Tuning a helical minibinder against holo-[acyl-carrier-protein] synthase

The starting design is an 88-residue minibinder that lays its third and fourth helices across a β-sheet of holo-[acyl-carrier-protein] synthase from Oceanospirillaceae. All structures here are computed, and every verdict on binding comes from a prediction rather than a measurement.

Target sequence: MQPLFDSALDAAVVGVGTDILAVARIEAVLARTGERFARRILTPAELQLWQARGCPANFVAKQFAAKEALAKALGTGIGAGVSFQQMEVLRSAAGAPLVTLSGAAADHLQRLGGRQALISLSDDQGLILAFAVLSR

Starting binder sequence: NAQEEFDREFKELTPEFKELFNELFSKLSPEFRRIVARAFNKALKKFFEIIRAIDPNDPDDRKELRKIAKKIAEKIAKQAEELEKKLQ

Predicted structure:
């Protein structure tokens, strides 16, 4: 079994996941399904923020990419008991992503020996990148 | 200010990341590579800001930072190649 990194950070990291997508993909899904897709991806708190901001497609795209990256970091992907609703990505007072896992997602984090999940997101010209790291 | 100090430190690493990006993203079309590299740089900077703010054991070693960035970039490069094919 190979470690993810060969450094001091490797000793603290128990999972890494990434995702990349075009906002246009999410725009197309929202055009076809309306709020149904967003309600499947966003937790109640995230849905309130999304609606307060005028329902921007890039908000949903960021949350979707973040949760896909988190699920990959858990080793499960979305499915087999791990769902979008078990992952909440909000902002701390300092503006950094604040990740809360629940249900099966939290159980898998604990199984890996992790104590927290970290997310980095970028949006550049309609391209979303998400990095997820699970740390001890 | 710790944020201003970090921004200066990260800027000094930018030339090393340019070489890394040219190597790993070489299969992408030039325009898509530029967009992916810029988005990757923004996400990587935010990632290191988070790590330094939360985990005091995160090393300030340029070699370790480059290794971490390379592993993440390899994952993104594969996904970006697949995305570009779908966009064509």
């Amino acid at each position: 079994m190979q470690p993810l990194f060969d450094s001091a950070l490797d000793a603290a990291v128990v999972g890494v996941g990434t995702d990349i997508l075009a906002v246009a993909r999410i725009e197309a899904v929202l055009a076809r399904t309306g709020e149904r897709f967003a309600r499947r991806i966003l937790t109640p708190a995230e849905l309130q923020l999304w609606q307060a901001r005028g329902c921007p497609a890039n908000f949903v795209a960021k949350q979707f990419a973040a949760k896909e990256a988190l699920a990959k970091a858990l080793g499960t992907g979305i499915g087999a008991g791990v769902s979008f609703q078990q992952m909440e990505v909000l902002r701390s007072a300092a503006g950094a992503p604040l990740v809360t896992l629940s249900g099966a997602a939290a159980d898998h984090l604990q199984r890996l020996g992790g104590r927290q999940a970290l997310i980095s997101l970028s949006d550049d010209q309609g391209l979303i990148l998400a990095f997820a790291v699970l740390s001890r | 200010n710790a944020q201003e100090e970090f921004d200066r430190e990260f800027k000094e690493l930018t030339p090393e990341f340019k070489e890394l990006f040219n190597e790993l993203f070489s299969k992408l079309s030039p325009e898509f590579r530029r967009i992916v590299a810029r988005a990757f740089n923004k996400a990587l900077k935010k990632f290191f800001e988070i790590i330094r703010a939360i985990d005091p054991n995160d090393p300030d070693d340029r070699k370790e930072l480059r290794k971490i960035a390379k592993k993440i970039a390899e994952k993104i490069a594969k996904q970006a190649e697949e995305l570009e094919k779908k966009l064509q």

On the binder's third helix, Phe40, Leu44 and Phe47 cover a hydrophobic patch formed by the target's Leu129, Phe131 and Val133, while Arg38 and Lys42 form salt bridges with target Asp124. The fourth helix runs alongside, over the target's Val16, Thr18 and Ile20. Each step changes binder residues in the best design so far and is judged against that design.

The first step, Ala39His, is predicted to diminish binding. Alanine sits against target Leu129, with a backbone hydrogen bond to target Ser122. The variant cannot be placed reliably on the target, so a poor fit for the rigid, polar ring is only an inference. Alanine stays.

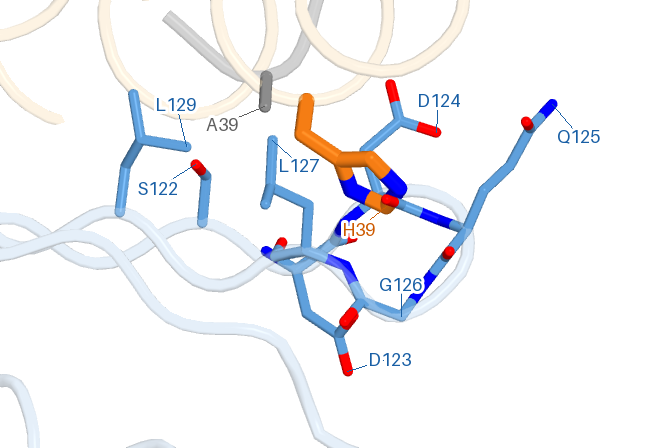
Ala39His overlaid on the earlier pose near target Ser122, Asp124 and Leu129, with the old side chain gray, the new one orange and target residues blue. In every panel, a dashed line is a polar contact in that particular model; the text counts only contacts that most of the models share.

Ile35Lys is predicted to boost binding greatly. Isoleucine rests on the target's Gln125 and Leu127, whereas lysine only grazes these and Asp124. Closer packing therefore does not explain the gain, but a polar side chain may suit this rim of the interface, beside an acid and an amide. Lys35 is carried forward.

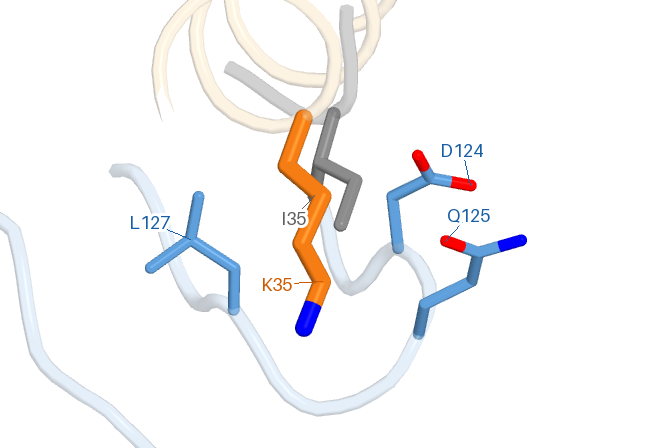
Ile35Lys beside target Asp124, Gln125 and Leu127.

Together, Ala39Ile, Phe47Ile and Ile72Phe are predicted to be helpful. Ile39 reaches beyond target Leu129 to Ser122, Asp123, Asp124, Leu127 and Ile128. Ile47 retains target Phe131 and Val133 and adds Ser120, while Phe72 extends from target Thr18 and Phe131 to Val16 and Val133. The redistributed hydrophobic bulk probably fits the sheet more closely, though no single change can take the credit. All three are kept.

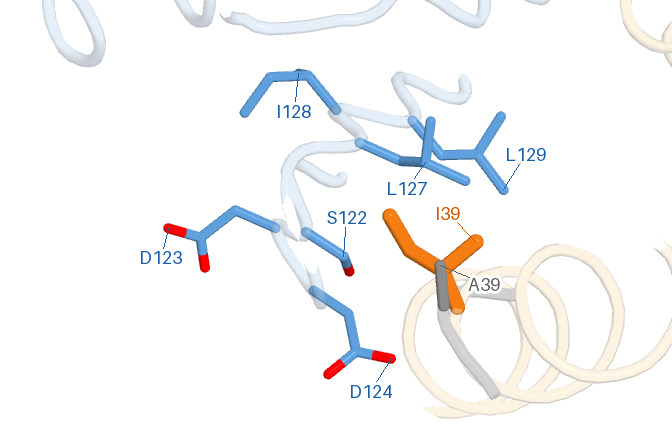
Ala39Ile among target Ser122, Asp124, Leu127 and Leu129.

The combination of Arg38Met, Ile68Tyr and Ile76His is predicted to be very harmful. Beforehand, Arg38 bonds with target Asp124 and Gln125, Ile68 brushes target Leu9, and Ile76 lies on target Thr18, Ile20 and Leu129. No dependable model of the new complex emerges. Losing a salt bridge or burying histidine could be costly, but the cause is unresolved, and the set is dropped.

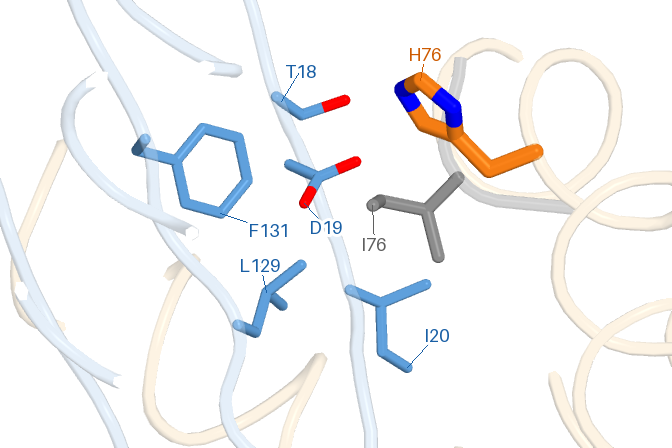
Ile76His near target Thr18, Ile20, Leu129 and Phe131.

Glu74Lys is predicted to be harmless, with no clear benefit. Neither side chain makes a lasting contact with the target, which may be why even a charge reversal matters little. Glu74 remains.

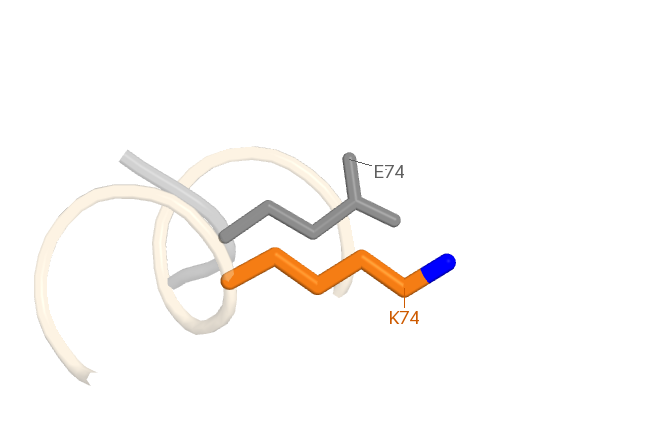
Glu74Lys, with no target residue near enough to show.

With Asp60Asn, predicted binding is essentially unchanged. This binder loop position does not engage the target as either an acid or an amide, and the change is not adopted.

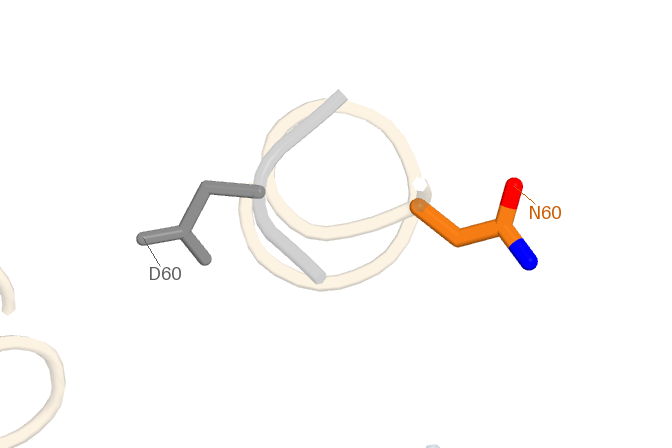
Asp60Asn, with the old binder overlaid on the new pose and no target residue within drawing range.

Lys35Gln is predicted to be neutral. In the best design so far, lysine leans on target Gln125. Glutamine instead hydrogen bonds to the backbone of target Asp124 and Gln125 and meets Leu127. The tie suggests that polarity matters more here than positive charge. Lys35 stays.

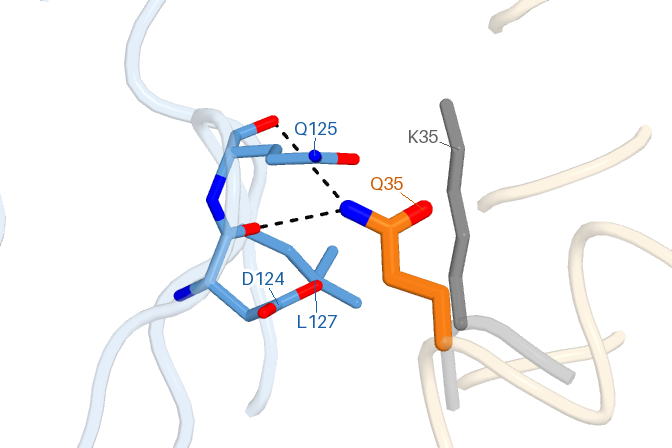
Lys35Gln beside target Asp124, Gln125 and Leu127.

The next step, Ile76Thr, is predicted to boost binding. Threonine keeps the contact with target Leu129 but gives up Thr18 and Ile20, and the binder's Gln79 now settles against target Thr18. A smaller side chain that is still β-branched may let the neighbouring helix turn seat better, although the contacts alone do not establish this. Thr76 joins the best design so far.

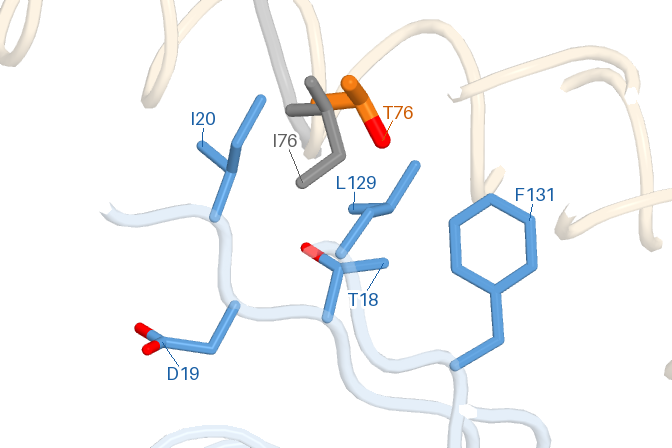
Ile76Thr facing target Thr18, Ile20 and Leu129.

Ala43Glu is predicted to be harmful. Alanine lies against target Leu129 and Phe131, with backbone hydrogen bonds to target Ser120 and Ser122. Glutamate makes hydrogen bonds along the target strand from Ser120 to Ser122, while binder Thr76 loses target Leu129. Burying a larger, charged group probably costs more than those bonds repay. Ala43 is retained.

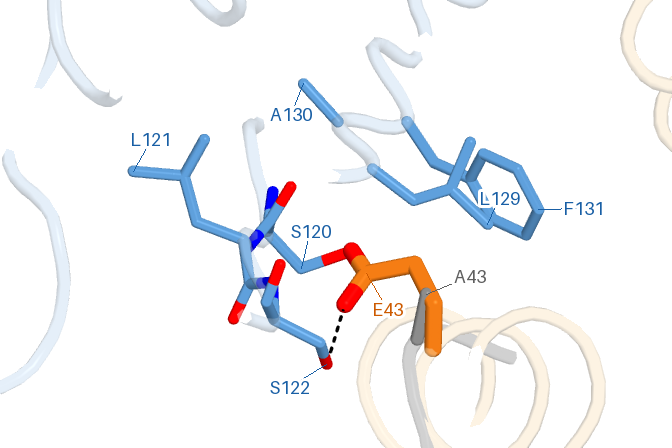
Ala43Glu against target Ser120, Leu121, Ser122 and Phe131.

Made together, Ile54Trp, Asp58Gln and Thr76Asn are predicted to diminish binding sharply. Tryptophan spreads from target Leu118 onto Ala12, Val13, Val133 and Ser135, and the previously free position 58 skims target Leu9. Asn76 trades packing on target Leu129 for a hydrogen bond to Thr18. Meanwhile, binder Gln79 loses a hydrogen bond to that same threonine, and binder Lys42 loses one to the backbone of target Asp123. Competition from asparagine or wedging by tryptophan could be responsible. None of the changes is kept.

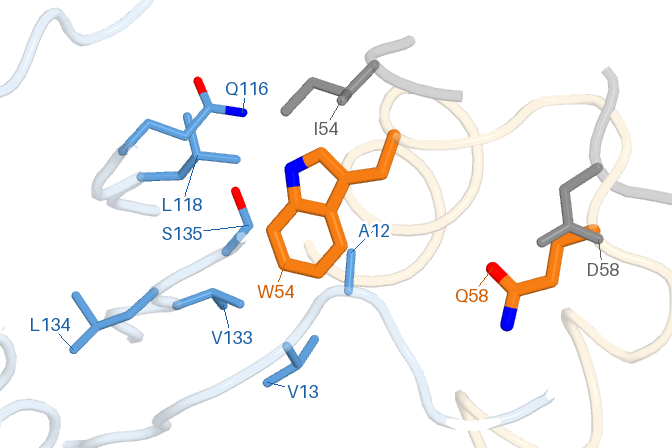
Ile54Trp and Asp58Gln near target Ala12, Val13, Leu118 and Val133.

A step combining Phe32Leu, Lys67Asn and Leu83Gln is predicted to be strongly harmful. Phe32 covers target Leu127, which leucine hardly reaches. Leu83 rests on target Ile20 and Leu21, whereas glutamine only grazes Ile20 and Arg25. Position 67 has no lasting partner either way, so weakened hydrophobic packing at the other two sites is the likelier cause. The set is discarded.

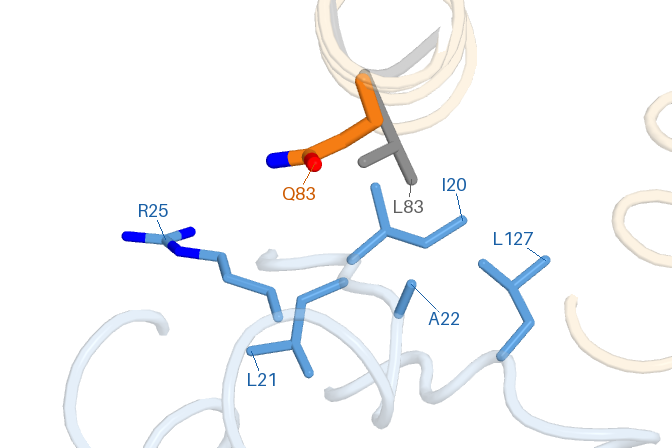
Leu83Gln near target Ile20, Leu21 and Arg25.

Lys67Ile is predicted to leave binding about the same. Lysine has no steady partner, and isoleucine just brushes target Phe5 and Ser7. Binder Ile51 also gains contact with target Val133, to no evident advantage. Lys67 remains.

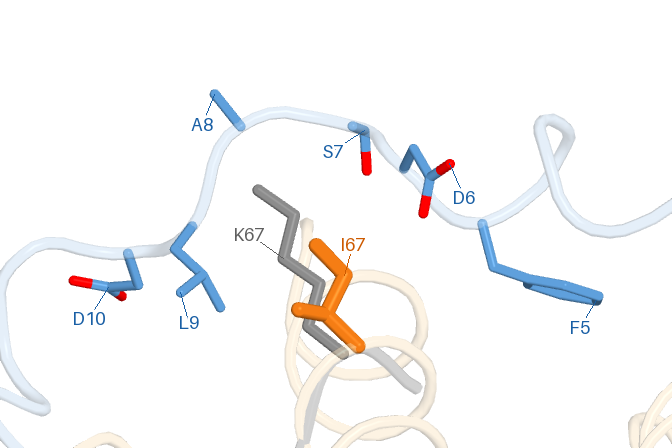
Lys67Ile near target Phe5, Asp6 and Ser7.

Arg38Tyr, Phe40Met and Ile50Pro are jointly predicted to diminish binding greatly. Tyrosine still touches target Asp124 but cannot form the salt bridge. Met40 keeps target Leu129 and Phe131, and Pro50 keeps target Leu118, although binder Ile54 loses Leu118 and binder Ile39 loses Asp124. The missing charge, the loss of the ring at position 40 and proline's tendency to disrupt a helix may all contribute. These changes are set aside.

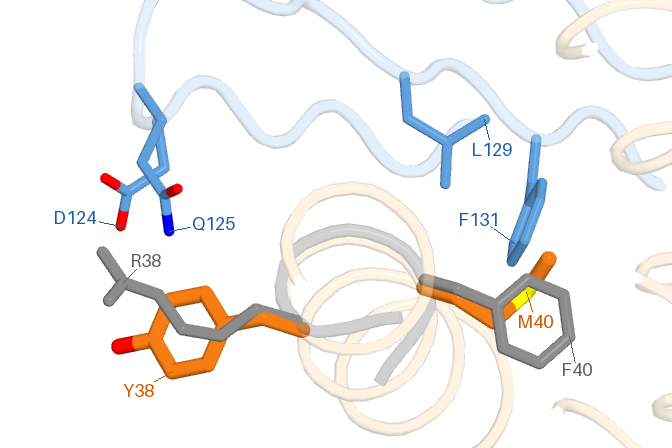
Phe40Met and Arg38Tyr with target Asp124, Gln125, Leu129 and Phe131.

The trio Phe32Trp, Arg38Ser and Asp55Tyr is predicted to be harmful. Trp32 stays on target Leu127, and Ser38 replaces the salt bridge with hydrogen bonds to target Asp124 and Gln125. Position 55 goes from skimming target Leu9 to lying on Ala12 and Val13, which binder Ile54 now also reaches. However, binder Ala43 loses its backbone hydrogen bonds to the target, and binder Leu44 leaves target Phe131. Gains at the edge may come at the centre's expense, and the trio is dropped.

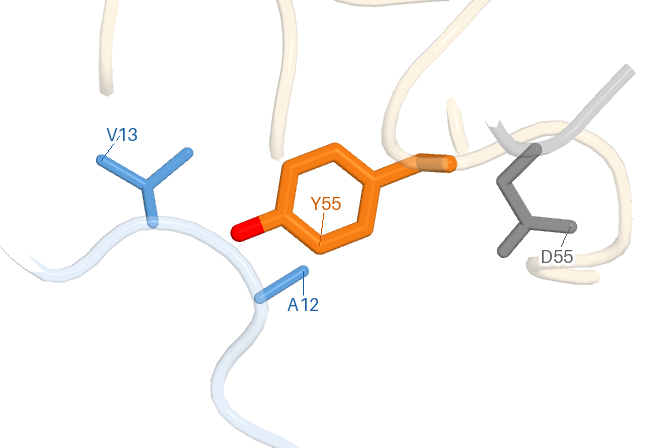
Asp55Tyr near target Ala12 and Val13, with the old binder overlaid on the new pose.

Asp58Asn is predicted to be neither helpful nor harmful. This loop position holds no steady target contact before or after, and a new contact between binder Ile68 and target Leu9 appears to matter little. Asp58 stays.

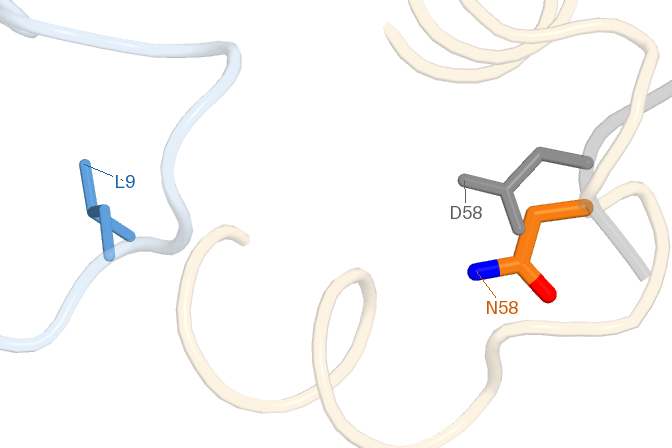
Asp58Asn near target Leu9.

For Phe40Val, the prediction is greatly diminished binding. Phenylalanine covers target Leu129 and Phe131, but valine scarcely reaches Leu129. Binder Ala43 also loses target Phe131 and its backbone hydrogen bonds to Ser120 and Ser122, and new contacts elsewhere do not compensate. The ring thus seems both to cover the patch and to help seat the helix. Phe40 is retained.

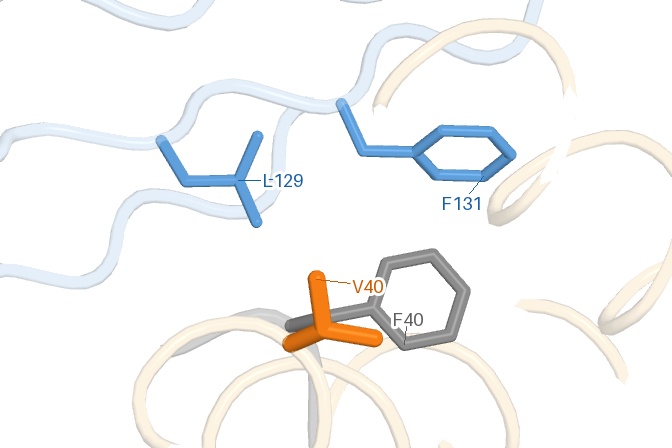
Phe40Val facing target Leu129 and Phe131.

The best design overall carries Ile35Lys, Ala39Ile, Phe47Ile, Ile72Phe and Ile76Thr. It is predicted to bind far better than the start, with a confidently modelled interface.

Final binder sequence: NAQEEFDREFKELTPEFKELFNELFSKLSPEFRRKVARIFNKALKKIFEIIRAIDPNDPDDRKELRKIAKKFAEKTAKQAEELEKKLQ

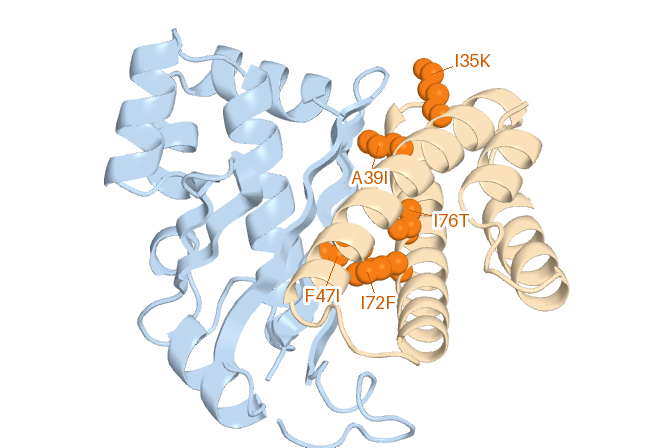
The final complex, with the target pale blue, the binder pale orange and side chains that differ from the start as orange spheres.

Against this target, the predictions favor close hydrophobic coverage of its Leu129, Phe131 and Val133. On the binder, that means a large ring at position 40, supported by Ile39, Ile47 and Phe72, whose benefit is seen only as a group. They favor small side chains at binder positions 43 and 76, namely alanine and threonine, and a polar one such as lysine or glutamine at 35. Combined changes suggest, less firmly, keeping binder Phe32 and Leu83 as hydrophobic flanks, Arg38 and Lys42 paired with target Asp124, and Gln79 bonded to target Thr18.

The predictions argue against shrinking binder Phe40 to valine or placing histidine at 39 or glutamate at 43, and proline within the third helix is suspect. The changes tried singly at binder positions 58, 60, 67 and 74, which have little contact with the target, offer no clear predicted gain.